# A helical minibinder against a JAB domain-containing protein

The binder covered two helices and adjoining loops of a JAB domain-containing protein from Polyangium, where a patch of leucines and isoleucines was bordered by charged side chains. All structures and shifts in binding came from computation, not experiment.

Target sequence: MTCSADVAAWAHPRLGHLAHEEMHIIALSGQNEFRGARMIARGGLHALAVRTSDILRAALELAASGFVLVHNHPGGDHNPSLEDVKLTVRVQGIADLIGMPLVDHIIVTASGRFSSFVVDEWVRRATQEQ

Starting binder, 80 residues: SSNILEAFRDLNEDMDEFDKSEKRKIMKIMEKQIAALKELKDESKNNPKGSEEFQKELDTVIDILEFLVSKFRKSVEAQN

This is the structural model for those sequences.
């Protein structure tokens, strides 16, 4: 998996049409090779309850050198919520400190539209839209 | 640097959410990061245009990681 579109293509058939939100982690090798994936959170139609420790635990269990987060929005809006941005920034900080990078966070939808934390610059856009 | 301090605080506060085996894995990852940063610091000393600010920033991150490793180690030992 080498780009956001690769992750979205993996996630869309698995998550895109779900009626509830699910968050999965994709573990990567030091060469960005797929090592495995795991569901780390499953929520109701409106929100996921996930903690950074749950994310890190799953990454450790999969022996990740780096990882990607992916989840769906059942309502069809591929844009991140403010809470999506806050969670991602917090996880990124811890991941960077310990040297196990969060490579990206991808949101998928039923239509196939997706958003990437990195490519779609979630932090910058959130700051500018306020 | 403020991002590093927030990450430190978060990891420090979440330490007890990990079991003994997980703490050991986190320690090993942090130890590898420390070694990598020390190597980078040594390489920067061989560059005549190396920044003292950059080296001080590396020292700060290394100190934080060494503190966390020590704290995780004590937590693991307390569980024996």
């Amino acid at each position: 998996m080498t780009c956001s579109a690769d992750v979205a293509a993996w996630a869309h058939p698995r998550l895109g049409h779900l009626a509830h939100e699910e968050m999965h982690i994709i573990a990567l090798s030091g060469q960005n090779e797929f090592r495995g994936a795991r569901m780390i959170a499953r929520g109701g139609l409106h929100a996921l309850a996930v903690r950074t420790s749950d994310i890190l635990r799953a990454a450790l269990e999969l022996a990740a050198s780096g990882f990607v987060l992916v989840h769906n929005h059942p309502g069809g809006d591929h844009n991140p919520s403010l809470e999506d941005v806050k969670l991602t920034v917090r996880v990124q900080g811890i991941a960077d400190l310990i040297g196990m990078p969060l490579v990206d966070h991808i949101i998928v939808t039923a239509s196939g539209r997706f958003s990437s934390f990195v490519v779609d610059e979630w932090v910058r856009r959130a700051t500018q839209e306020q | 640097s403020s991002n590093i301090l927030e990450a430190f605080r978060d990891l420090n506060e979440d330490m007890d959410e990990f079991d003994k085996s997980e703490k050991r894995k986190i320690m090993k990852i942090m130890e590898k990061q420390i070694a990598a940063l020390k190597e980078l610091k040594d390489e920067s000393k061989n560059n005549p245009k190396g920044s003292e600010e950059f080296q001080k920033e590396l020292d700060t991150v290394i100190d934080i990681l060494e503190f966390l490793v020590s704290k995780f180690r004590k937590s693991v030992e307390a569980q024996n």

Target residues are labelled as such, and all others belong to the binder. Each mutant was built on and compared with the running best, initially the starting design.

## Mutant 1

Glu17Leu with Gln33Asp was predicted to be severely damaging, and no reliable complex emerged. Glu17, in helix 1, had formed a salt bridge with target Arg51 and a hydrogen bond with target Ser53, which leucine's side chain cannot do. Gln33, in helix 2, had rested against target Ile98 and Gly99, probably a poor setting for a charge.

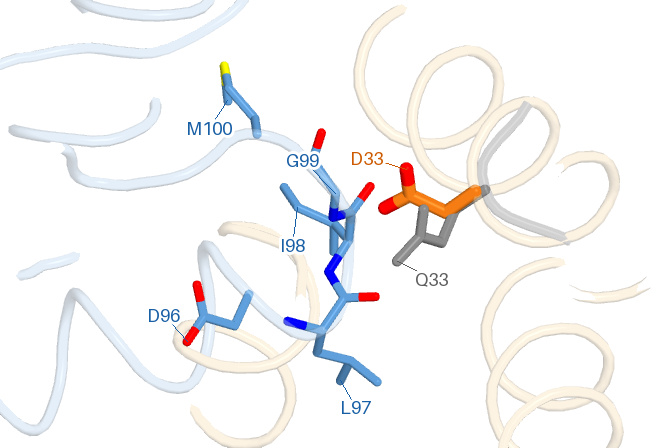
Gln33Asp is overlaid on the earlier pose near target Ile98 and Gly99, with the old side chain gray, the new one orange and target residues blue. In every panel, a dashed line is a polar contact in that particular model; only those that persist from model to model count as bonds in the text.

## Mutant 2

With Ala7Tyr and Asp10Tyr in helix 1, the design was predicted to bind far worse, and its placement became uncertain. Ala7 had nestled against target Gly93, Ile94 and Leu97, where a ring may not fit. Tyrosine also lacked the charge that had paired Asp10 with target Arg90.

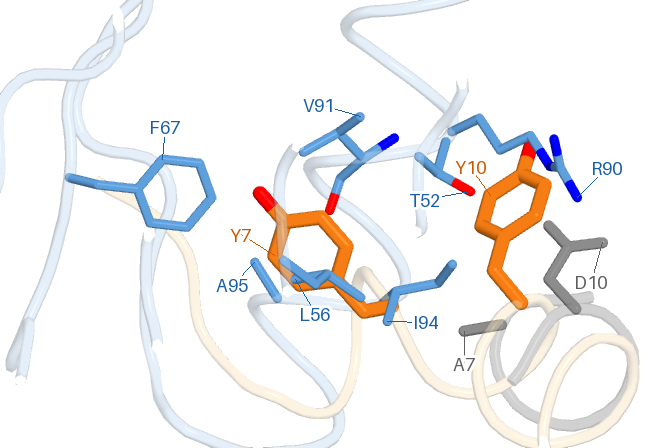
Ala7Tyr and Asp10Tyr are overlaid on the earlier pose near target Arg90 and Ile94.

## Mutant 3

Ile4Leu plus Gln33Phe was far inferior by the score, with no dependable pose. Ile4 had only grazed target Leu97. The more drastic change put a rigid ring beside target Ile98 and Gly99, possibly crowding them.

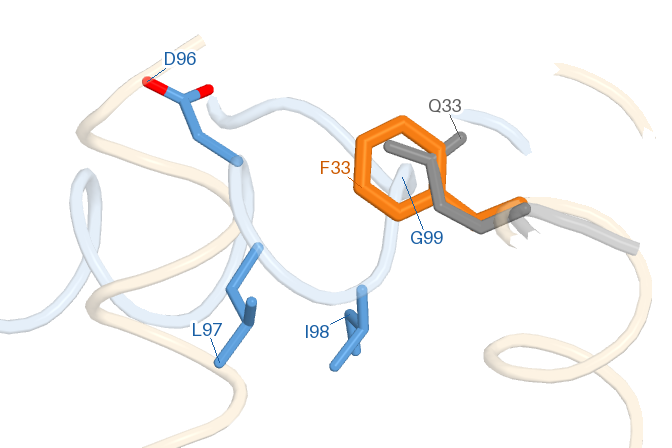
Gln33Phe is overlaid on the earlier pose beside target Ile98 and Gly99.

## Mutant 4

The modelled interface deteriorated sharply with Glu22Tyr, Ile29Trp and Ile64Lys. No trustworthy arrangement remained, but the old contacts suggested several costs. Tyrosine could not keep Glu22's salt bridge to target Arg57, tryptophan added bulk against target Ile98, and lysine brought charge to a hydrophobic contact with target Leu97.

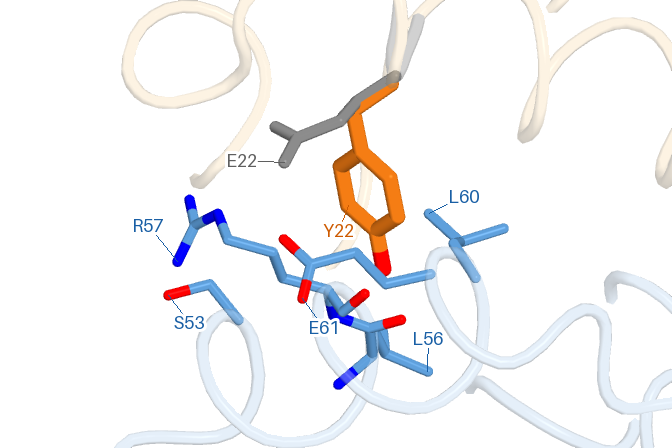
Glu22Tyr is overlaid on the earlier pose near target Arg57 and Glu61.

## Mutant 5

Together, Ala7Tyr, Phe8Asn and Leu65Met were predicted to be highly damaging, leaving the binding mode unresolved. Ala7 and Leu65, in helix 3, had both pressed against target Leu97, which Phe8 only brushed. Crowding at position 7 was again plausible, though losing phenylalanine might also have loosened the binder's fold.

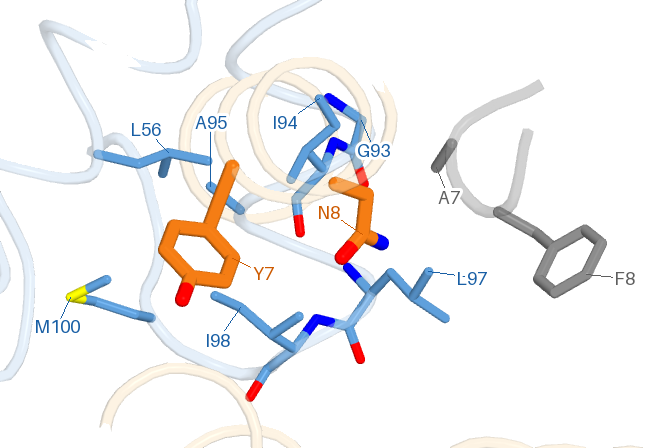
Phe8Asn and Ala7Tyr are overlaid on the earlier pose near target Gly93, Ile94 and Leu97.

## Mutant 6

Asn3His and Phe8Leu gave much worse predicted binding and no convincing complex. Asn3 had made no lasting contact and Phe8 had scarcely reached target Leu97, so the contacts did not explain the loss.

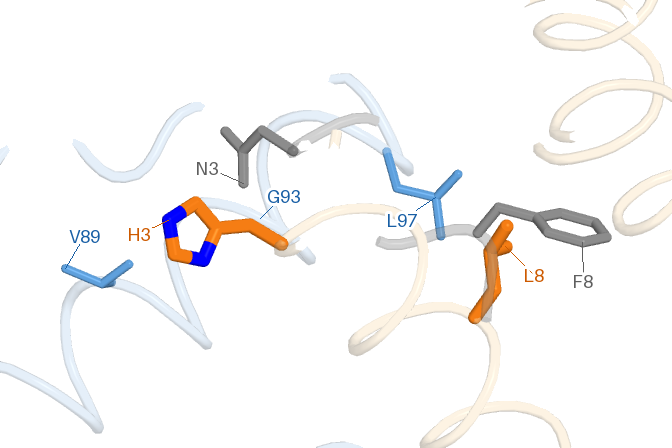
Asn3His and Phe8Leu are shown with target Val89, Gly93 and Leu97.

## Mutant 7

The combination of Asp10Ser, Leu11Phe and Gln33Leu was greatly inferior by the score and could not be placed reliably. Serine gave up the charge facing target Arg90, phenylalanine enlarged a residue near target Ile94 and Ile98, and leucine removed the amide beside target Gly99. Any of these could have contributed.

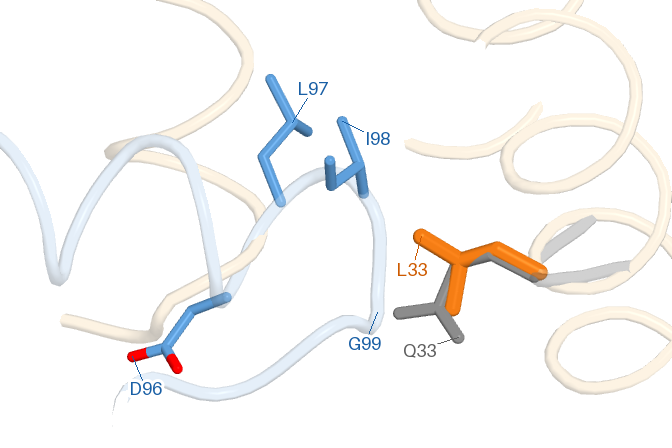
Gln33Leu is overlaid on the earlier pose beside target Ile98 and Gly99.

## Mutant 8

Ala7Arg, Gln33Asn and Leu65Met were predicted to do heavy damage, and the pose was left in doubt. Arginine may have been too long for the space at target Gly93, or repelled by target Arg90. The shorter asparagine may have fallen short of target Ile98, while methionine reshaped a side chain that had met target Leu97.

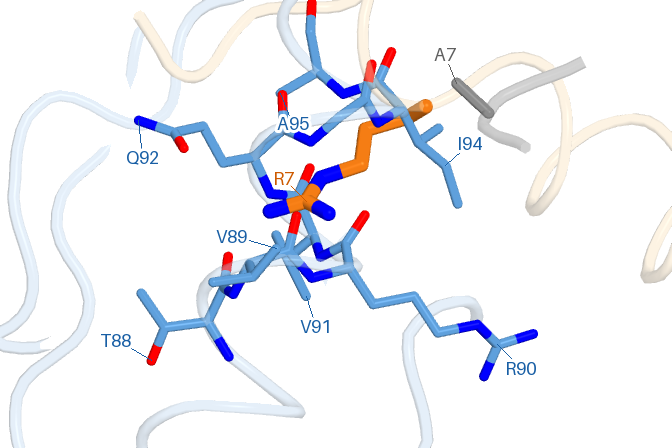
Ala7Arg is overlaid on the earlier pose near target Arg90, Gly93 and Ile94.

## Mutant 9

With Asp10Glu and Ile64Ala, the modelled interface improved, and this mutant replaced the starting design as the running best. Glu10 kept the salt bridge to target Arg90 and the packing against target Ile94. Longer by one carbon, it also touched and hydrogen-bonded to target Thr52, while Asp14 lost its own bond to that residue. Ala64, in helix 3, no longer reached target Leu97. Glutamate's reach was a plausible source of the gain, although neither change was tried alone.

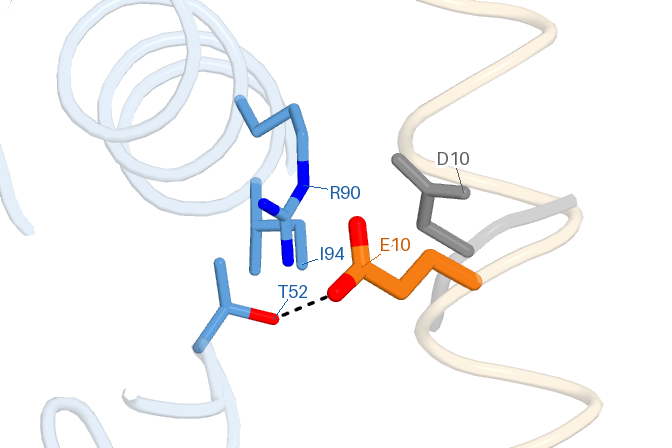
Asp10Glu is shown with target Thr52, Arg90 and Ile94.

## Mutant 10

Adding Asp14Asn, Glu17Asp and Ile26Leu gave a design predicted to bind better, and all three changes were carried forward. Asn14 gave up a salt bridge to target Arg51, whereas Asp17 retained its links to target Arg51, Ser53 and Arg57. Leu26, in helix 2, still lay against target Leu60. Elsewhere, Gln33 gained a hydrogen bond to the backbone of target Leu97, suggesting a subtle resettling of the binder.

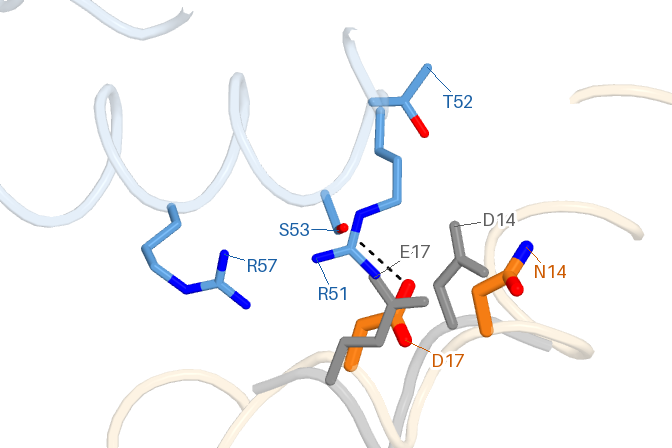
Glu17Asp and Asp14Asn are shown with target Arg51, Ser53 and Arg57.

## Mutant 11

Ile4Leu and Glu10Gly made the modelled interface deteriorate badly, with no credible pose remaining. Position 4 had been marginal to the interface, but glycine removed the side chain that had engaged target Thr52, Arg90 and Ile94. Its flexibility may also have weakened helix 1.

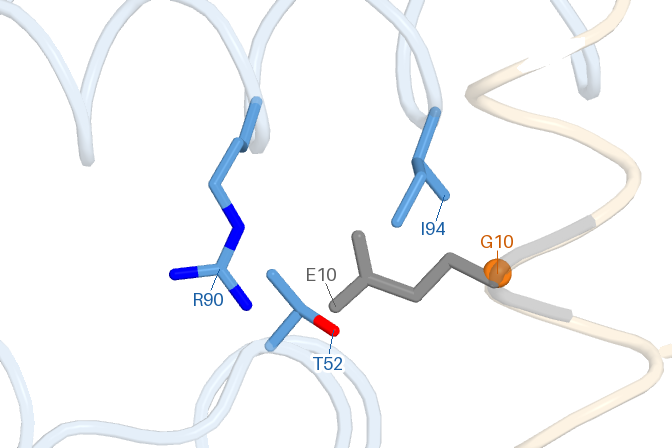
Glu10Gly is overlaid on the earlier pose near target Thr52, Arg90 and Ile94.

## Mutant 12

The mutant carrying Phe18Gln and Leu26Ala was predicted to bind much worse and found no well-defined position. Phe18, in the loop after helix 1, had covered target Ser53 and Leu56, and Leu26 had met target Leu60. An amide and a methyl group probably supplied too little hydrophobic surface for this target helix.

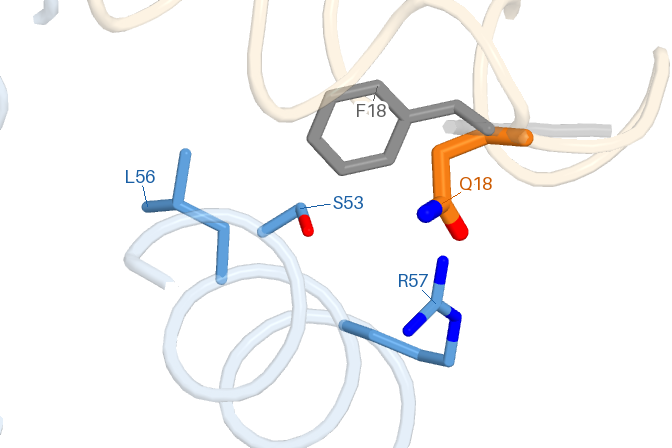
Phe18Gln is overlaid on the earlier pose near target Ser53, Leu56 and Arg57.

## Mutant 13

Asp42Thr with Val61Lys was superior by the score and became the running best. Val61, in helix 3, had hardly reached target Leu97. Lys61 packed against it and formed a salt bridge with target Asp96, so lysine's hydrocarbon stem and charged tip appeared to suit this edge of the patch. Leu65 also gained contact with target Ile98, while Asp17 lost its salt bridge to target Arg51. Position 42, in helix 2, had no persistent contact before or after.

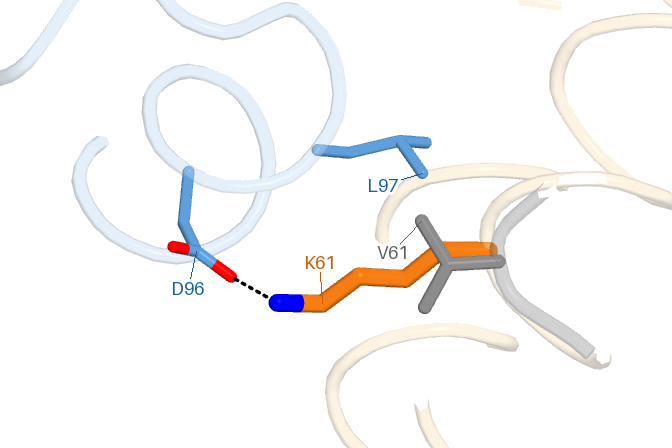
Val61Lys is shown with target Asp96 and Leu97.

## Mutant 14

Ile29Val and Met30Phe, in helix 2, were predicted to be tolerated, with binding about unchanged, and were not kept. Both positions still touched target Ile98. Val29 added a contact with target Met100, while Ala7 lost one with target Gly93, perhaps an even trade.

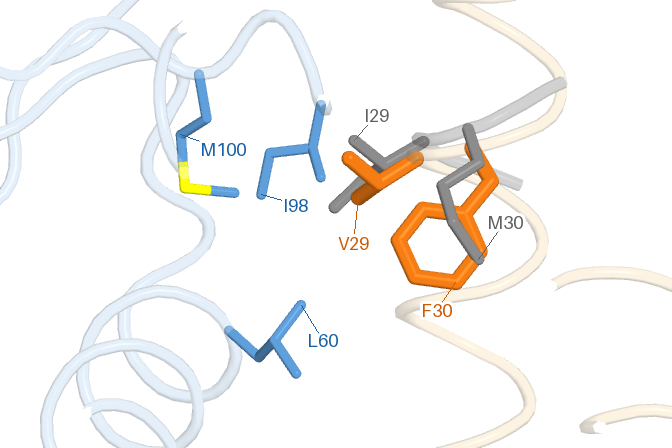
Ile29Val and Met30Phe are shown with target Leu60, Ile98 and Met100.

## Mutant 15

Predicted binding fell steeply with Ala7Glu and Lys61Asn, and the binder's placement was unreliable. Glutamate brought bulk and charge toward hydrophobic target Ile94 and Leu97, probably a poor match. Asparagine could not preserve the salt bridge to target Asp96.

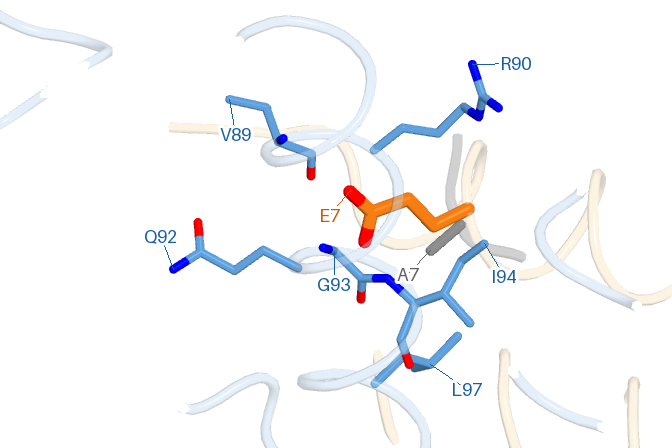
Ala7Glu is overlaid on the earlier pose near target Gly93, Ile94 and Leu97.

## Mutant 16

Ala7Thr, Gln33Arg and Leu68Met produced a design far inferior by the score. Thr7 kept alanine's contacts, and Arg33 retained the hydrogen bonds to the backbone of target Asp96 and Leu97. Salt bridges even appeared between Arg33 and target Asp96 and between Asp17 and target Arg51. However, Lys25 lost its packing against target Leu60, Ile29 parted from target Ile98, and position 68 lost its faint touch on target Leu97. Lost packing may have outweighed the new charge pairs, though the contacts did not fully explain so large a drop.

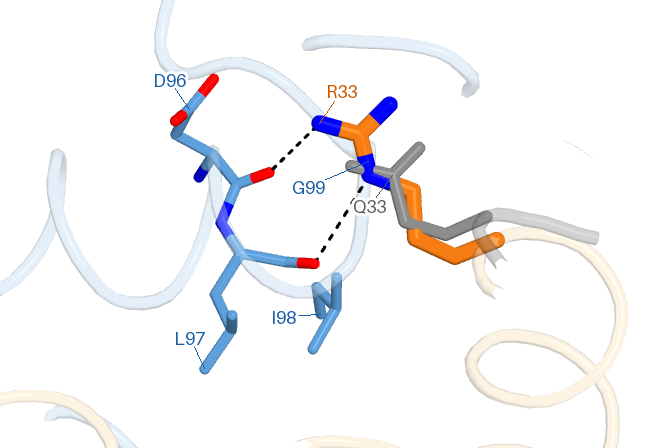
Gln33Arg is shown with target Asp96, Leu97, Ile98 and Gly99.

## The final design

Mutant 13 was the best overall, carrying Asp10Glu, Asp14Asn, Glu17Asp, Ile26Leu, Asp42Thr, Val61Lys and Ile64Ala. It was predicted to bind far better than the starting design, with a confidently modelled interface.

Final sequence: SSNILEAFRELNENMDDFDKSEKRKLMKIMEKQIAALKELKTESKNNPKGSEEFQKELDTKIDALEFLVSKFRKSVEAQN

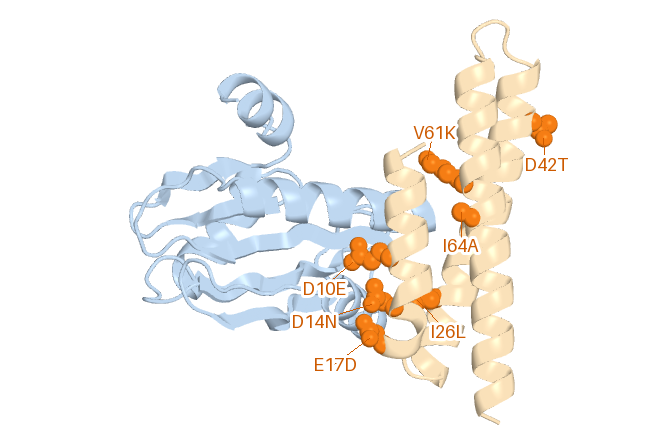
The whole final complex is shown with the target pale blue, the binder pale orange and side chains that differ from the start as orange spheres.

## What this target wants from a binder

The predictions favored hydrophobic cover across the patch: Ala7 and Leu11 on target Ile94, Phe18 on target Leu56, Leu26 on target Leu60, and Ile29, Met30 and Leu65 on target Ile98. Positions 29 and 30 accepted another hydrophobic pair.

Around the rim, they favored matched polar partners: Glu10 for target Thr52 and Arg90, Asp17 for target Ser53, Glu22 for target Arg57, Lys61 for target Asp96, and Gln33 for the backbone of target Asp96 and Leu97.

Every mutant that enlarged Ala7, replaced Gln33 or removed the acid at position 10 was predicted to bind far worse, as were those that replaced Phe8 or Phe18. Since changes always came in groups, none could be blamed alone, but the predictions favored avoiding these substitutions and preserving hydrophobic packing when adding salt bridges.